# A minibinder against a PqqD family protein

A glutamate stands out on this face of the target, a bacterial PqqD family protein: it is a charge among strands rich in leucine and valine. The binder is a 69-residue miniprotein that lays its second and third helices across those strands and the nearby loops. Every structure and outcome here is a computational prediction, and none is a laboratory measurement.

Target sequence: MKRKESFLLQQVGDENLLVPIGAQVMDTNGIITLNASAVLIWEQLVEEKTEAELAAGLVERFDVGHDRAVADVRTFIGELRENGLLA

Starting binder: MTNKERAEKIYEKFRKQNKGFPKGSKEYNKAIELIVNIFEKHPDIEIPDEEAIKILISYYKFKKKEEKQ

Predicted complex (target, then binder):
Amino acid sequence: MKRKESFLLQQVGDENLLVPIGAQVMDTNGIITLNASAVLIWEQLVEEKTEAELAAGLVERFDVGHDRAVADVRTFIGELRENGLLA
Amino acid sequence: MTNKERAEKIYEKFRKQNKGFPKGSKEYNKAIELIVNIFEKHPDIEIPDEEAIKILISYYKFKKKEEKQ
């Protein structure tokens, strides 16, 4: 799975925002906020990744067990798919 | 012209037809920062004023939704 190129990750104050650009400005629900785990997942999705690879990134960066990391990845990926943010 | 100066001009265009935060407010400053950061992150891609205005519309709606929660 891989993220769409039409969304930019921007930090404004203490908020991390996904901002639609180009054709997506017309077709999306607008700006989406990301927590720290979601930012890491989003940053990894610049390239093709599996759920296992994304979960490994969370385990490496955060103090989180493998099973929790997999669950968080699946939840966030589900949200990205529902909102049309995956290529 | 600087990215900040361009963002401020775009904001003036945006305000001609849209509700927005007053110049000098915290929310205005964050909106300008958002546009400037996009320009800086993508210096090789010219983002049209019209697209930046749509981003500002989305940001205003997002901040207004936050205020209600």
């Amino acid at each position: 799975m891989k993220r769409k190129e039409s969304f930019l990750l921007q930090q404004v104050g203490d908020e991390n925002l996904l901002v639609p650009i180009g054709a997506q400005v017309m077709d999306t629900n607008g700006i989406i906020t990301l927590n720290a785990s979601a930012v890491l997942i989003w940053e990894q999705l610049v390239e093709e990744k599996t759920e296992a690879e994304l979960a490994a990134g969370l385990v490496e960066r955060f103090d989180v067990g493998h099973d929790r990391a997999v669950a968080d990845v699946r939840t966030f990926i589900g949200e990205l798919r529902e909102n049309g943010l995956l290529a | 012209m600087t990215n900040k100066e361009r963002a401020e001009k775009i904001y003036e265009k945006f305000r001609k037809q849209n509700k927005g935060f007053p110049k000098g407010s915290k929310e205005y400053n964050k909106a300008i920062e958002l546009i400037v950061n996009i320009f800086e992150k993508h210096p090789d891609i010219e983002i049209p004023d019209e697209e930046a205005i749509k981003i500002l519309i989305s940001y205003y709606k997002f901040k207004k939704k936050e205020e209600k929660q």

That glutamate is target E15, and binder helix 3 runs from target G22 over V19 and I31 to meet it. Helix 2 follows the target strand from L8 to V12. Each round mutates the parent sequence, meaning the best design so far.

## The two helices on the target's strands

Round 1 makes F62Y in helix 3, where the phenylalanine rests on target L17, I31 and T33. Our model estimates that binding hardly changes, and the parent stays. The tyrosine hydrogen-bonds to target E15 but leaves I31, so a polar gain may offset a hydrophobic loss.

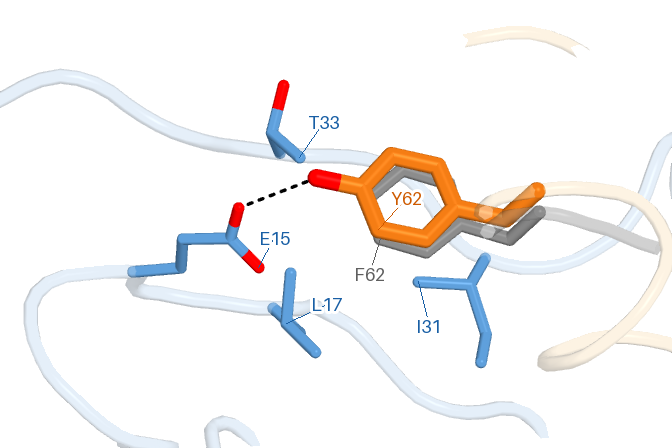
F62Y, with the old side chain in gray, the new one in orange, and target E15, L17, I31 and T33 in blue. Only one of the repeated predictions is pictured each time, with dashes for its possible hydrogen bonds; some don't hold up in repeat predictions, and the text doesn't count them.

Round 2 tries I38Y in helix 2, where the isoleucine lies against target L8 and Q10. The variant is predicted to bind less tightly than the parent sequence. The tyrosine cannot be placed reliably, so crowding by its larger ring is only a guess.

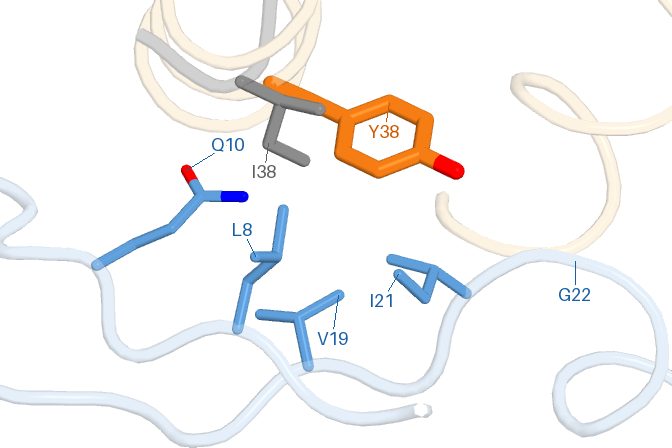
I38Y with target L8, Q10, V19, I21 and G22.

Round 3 brings K54Q to helix 3, replacing a lysine that leans on target V25. Predicted binding improves, and K54Q is carried forward. The glutamine touches both V25 and M26 in the target's short helix, while binder E51 now packs against target G22. A neutral side chain may sit more comfortably beside these hydrophobic residues.

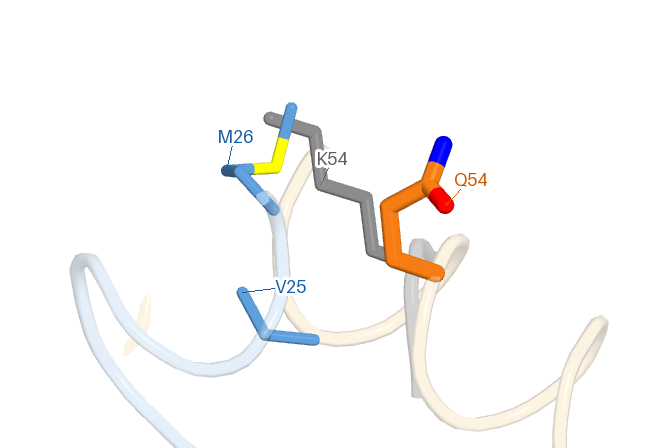
K54Q with target V25 and M26.

Round 4, K63F, replaces the helix 3 lysine that forms a salt bridge with target E15. The model estimates that this diminishes binding. The phenylalanine finds no lasting partner, and binder F62 also loses touch with E15. Giving up the charge pair is the likely cost.

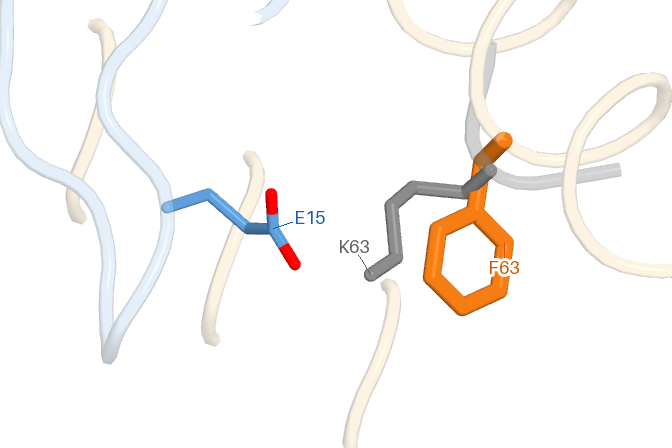
K63F with target E15.

Round 5 pairs I55V with Y59F in the middle of helix 3, where the isoleucine covers target V19 and the tyrosine covers L17 and I31. The variant is expected to bind less tightly than its parent. Neither new side chain has a dependable position. One loses a methyl group and the other a hydroxyl, and we cannot tell which loss matters.

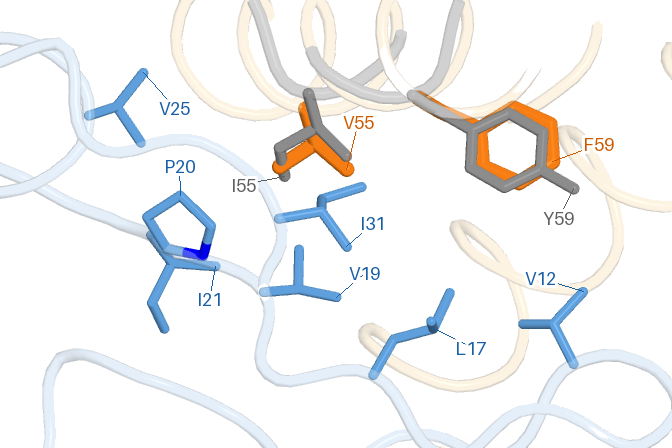
I55V and Y59F amid target residues including V12, L17, V19 and I31.

Round 6 changes the same isoleucine over target V19 on its own, as I55K. In the prediction, binding is severely impaired. The model offers no trustworthy placement for the lysine, but burying a charge against a hydrophobic patch would plausibly be expensive.

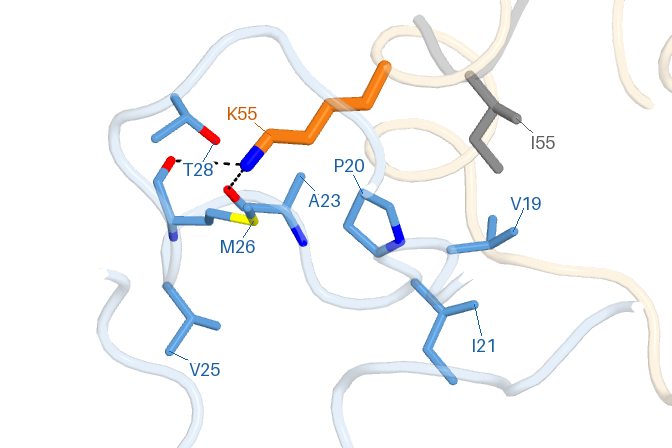
I55K amid target residues including V19, P20, I21 and V25.

## Helix 2, the connecting loop and the start of helix 3

Round 7 makes H42W in the binder's loop, where the histidine sits against target L8. Our model estimates weaker binding. The tryptophan keeps L8 and also reaches target Q10, so the contacts do not explain the decline.

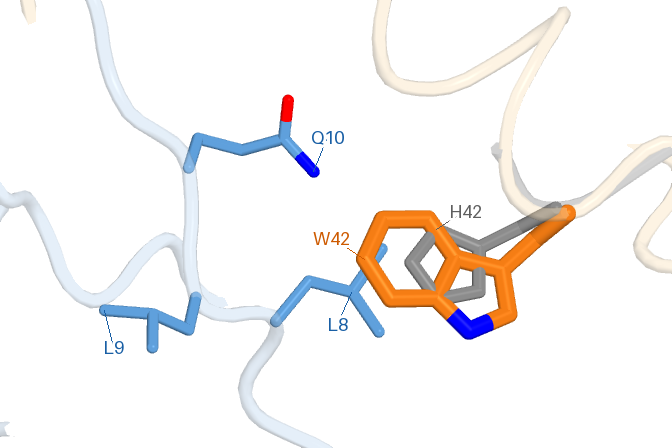
H42W with target L8, L9 and Q10.

Round 8 tests L34F, at a helix 2 leucine nestled against target Q10 and V12. This variant is predicted to hold the target less tightly than the parent does. The ring keeps V12 and trades Q10 for V19 and I31. Meanwhile binder K30 leaves target V12, binder I38 leaves target L8, and binder N37 loses its hydrogen bond to the backbone of target Q11. The extra bulk probably levers helix 2 off its strand.

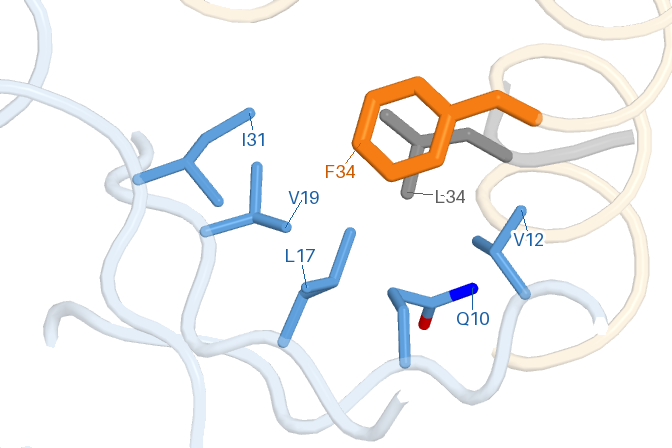
L34F with target Q10, V12, L17, V19 and I31.

Round 9 combines E51M and K63R, at opposite ends of helix 3. The glutamate hydrogen-bonds to the backbone of target G22 and touches G22 and V25, while the lysine pairs with target E15. Modelled binding is impaired. The arginine preserves the salt bridge, and the methionine lies on target I21 and G22 without the hydrogen bond. Binder Y59 and F62 also slip from target L17 and E15, respectively. Either mutation could be responsible.

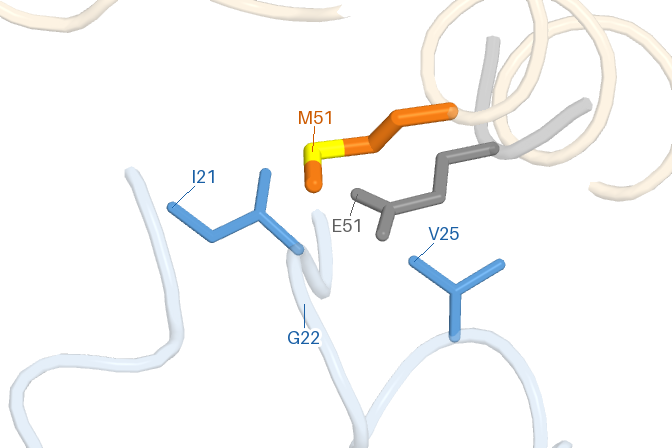
E51M with target I21, G22 and V25.

Round 10 takes that glutamate beside target G22 and V25 alone, as E51S. By the model's estimate, binding diminishes. The serine's position is uncertain; it may simply be too small to replace what the glutamate provides.

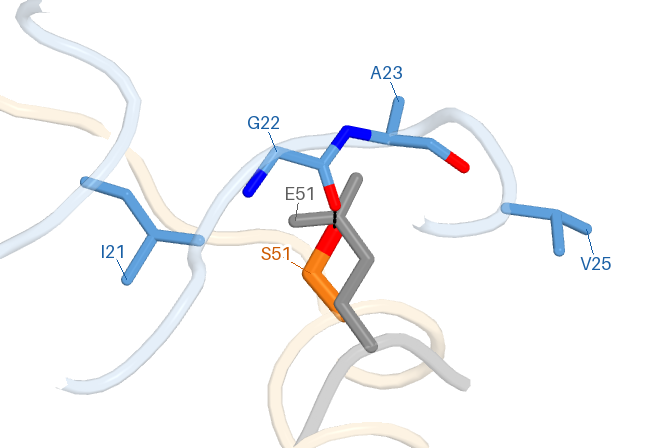
E51S with target I21, G22, A23 and V25.

Round 11 joins L34F with N37E in helix 2, changing the leucine on target Q10 and V12 and the asparagine bonded to the Q11 backbone. The pair is predicted to bind less tightly than the parent. The ring again reaches target V12, V19 and I31, while the glutamate only grazes Q10 and Q11. Binder K30 loses V12, and binder Y59 loses L17 and I31. Since L34F is unfavorable alone, the effect of N37E remains unclear.

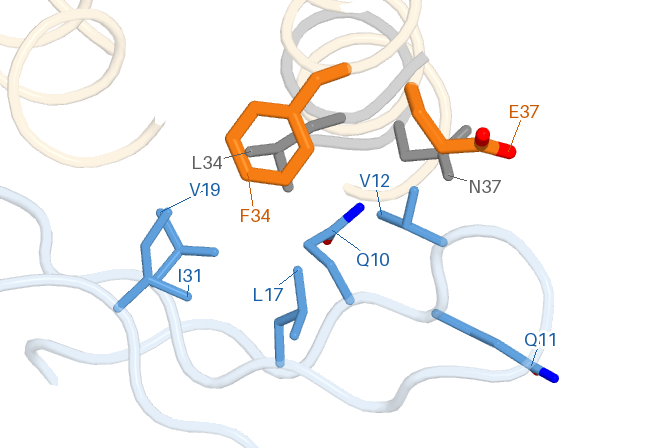
L34F and N37E amid target residues including Q10, Q11, V12 and V19.

Round 12 returns to the loop histidine on target L8 with H42R. Computed binding is poorer. The arginine merely brushes target I21, binder I45 loses its hold on that residue, and the bond from binder N37 to target Q11 disappears. Taken with the tryptophan result, this suggests that the compact histidine fits better than larger side chains.

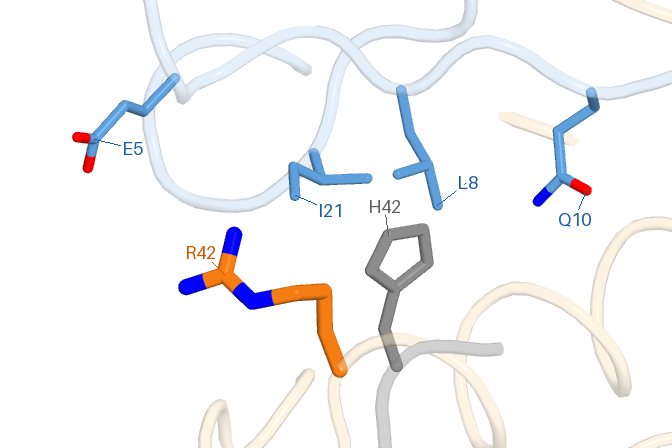
H42R with target E5, L8, Q10 and I21.

## Along helix 3 and the rim of the site

Round 13 makes E33M in helix 2 and S58N in helix 3. The glutamate only skims target Q11, V12 and G13, and the serine rests on target I31. Our model estimates that the pair boosts binding, so both enter the parent sequence. The asparagine keeps I31 and hydrogen-bonds to the backbone of target V25, whereas the methionine makes no persistent contact. Binder Y59 gains target V12, although binder N37 loses its bond to Q11 and binder F62 leaves T33. The new backbone bond is a tempting explanation, but neither mutation is tested alone.

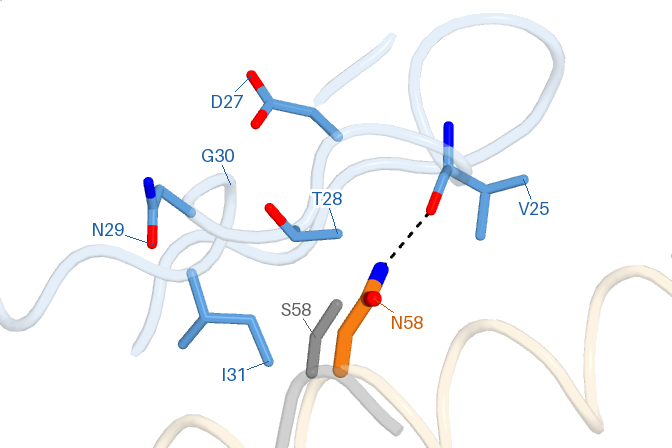
S58N amid target residues including V25, T28 and I31.

Round 14 tries K61R, at a helix 3 lysine with no regular partner on the target. The variant is expected to bind about as tightly as the parent and is not kept. Binder F62 regains target T33, but the arginine is as unengaged as the lysine, which probably explains the indifference.

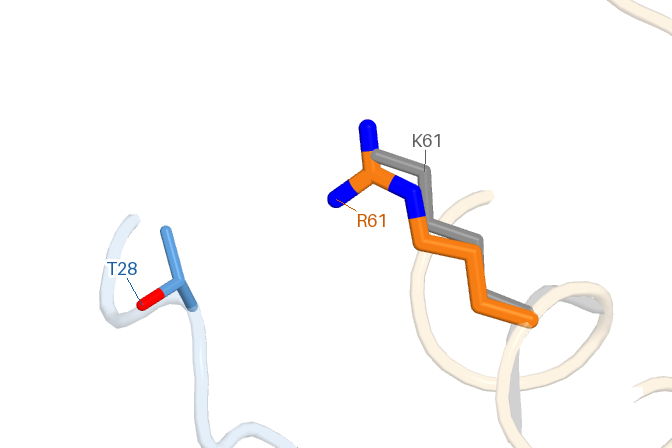
K61R with target T28.

Round 15 couples H42E with F62W, changing the loop histidine on target L8 and the phenylalanine on target L17 and I31. Predicted binding suffers. The glutamate still touches L8, and the tryptophan spreads over target E15, L17, I31 and T33. However, binder K63 loses its salt bridge and binder I45 leaves target I21. The larger ring may disturb the charge pair, though the two mutations cannot be separated.

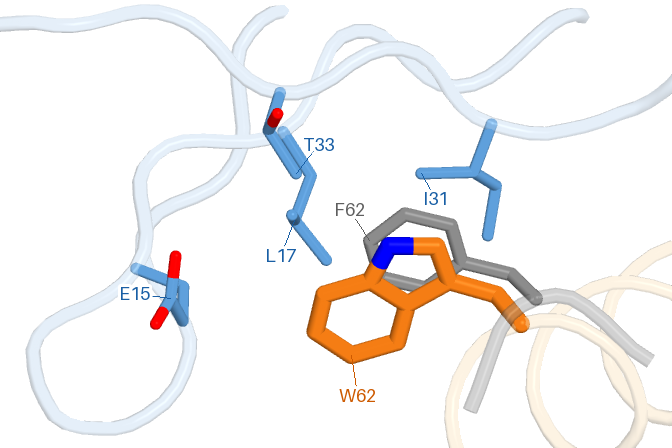
F62W with target E15, L17, I31 and T33.

Round 16 makes E66Q near the end of helix 3, where the glutamate sits close to the like charge of target E15. The model estimates essentially no change in binding, and the parent stands. The glutamine does hydrogen-bond to E15, but at this edge water may blunt both the old repulsion and the new bond.

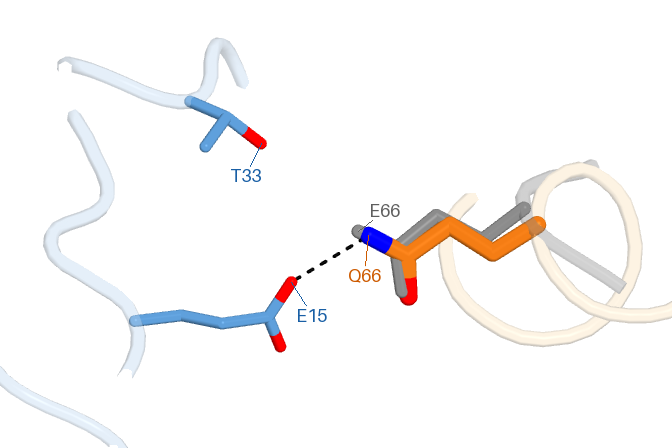
E66Q with target E15 and T33.

Round 17 tests E51T, at the glutamate that bonds to the target G22 backbone and touches V25. The variant is predicted to bind far more tightly than the parent, and it is kept. The threonine settles against target I21, as does binder I47. Further along, binder N58 packs against target T28 and binder K61 hydrogen-bonds to it, while binder Y59 releases target I31. A short, branched side chain may let helix 3 reseat. That would fit serine, which lacks the methyl group, and methionine, which also reaches I21 but is much longer and was tried only with K63R.

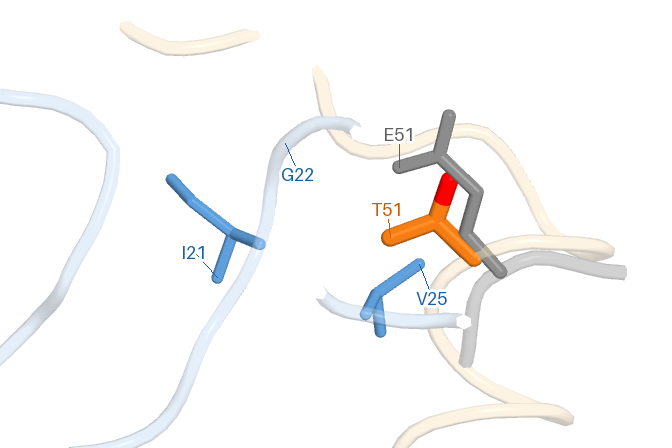
E51T with target I21, G22 and V25.

## The interface as a whole

The best design is the product of round 17, carrying E33M, E51T, K54Q and S58N. It is predicted to bind far better than the starting binder, and its interface is modelled with confidence.

Final binder: MTNKERAEKIYEKFRKQNKGFPKGSKEYNKAIMLIVNIFEKHPDIEIPDETAIQILINYYKFKKKEEKQ

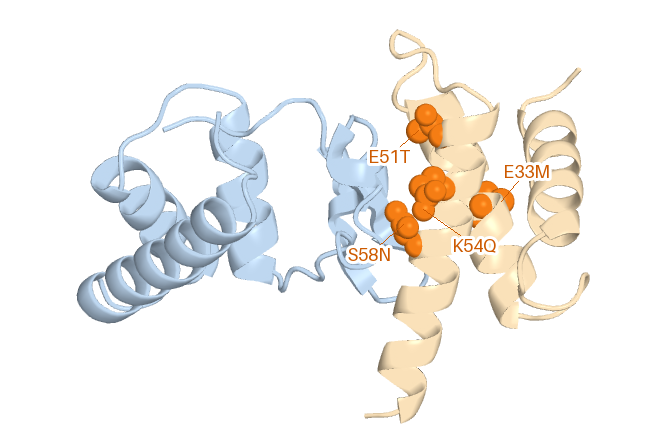
The final complex, with the target in pale blue, the binder in pale orange, and the side chains that differ from the start as orange spheres.

The predictions favor a core of medium-sized aliphatic side chains: binder L34 and I38 along target L8, Q10 and V12, and binder I55 on target V19. Beside them, binder Y59 and F62 supply aromatic cover for target V12, L17 and I31, with tyrosine tolerated at 62. In the binder's loop, histidine is preferred at 42, while I45 and I47 join a small, branched threonine at 51 around target I21.

Toward target V25 through T28, the favored design uses neutral amides, glutamine at 54 and asparagine at 58, although the latter is supported only together with E33M. Binder K61 and K65 add hydrogen bonds to the target's T28 and N29 loop, and a positive charge at 63 answers target E15.

The models argue against aromatic bulk at binder 34 or 38, large side chains at 42, serine at 51, loss of the charge at 63 and, above all, lysine at 55. They also suggest judging a new contact by what happens around it, since a side chain that touches more of the target can still cost its neighbors their grip.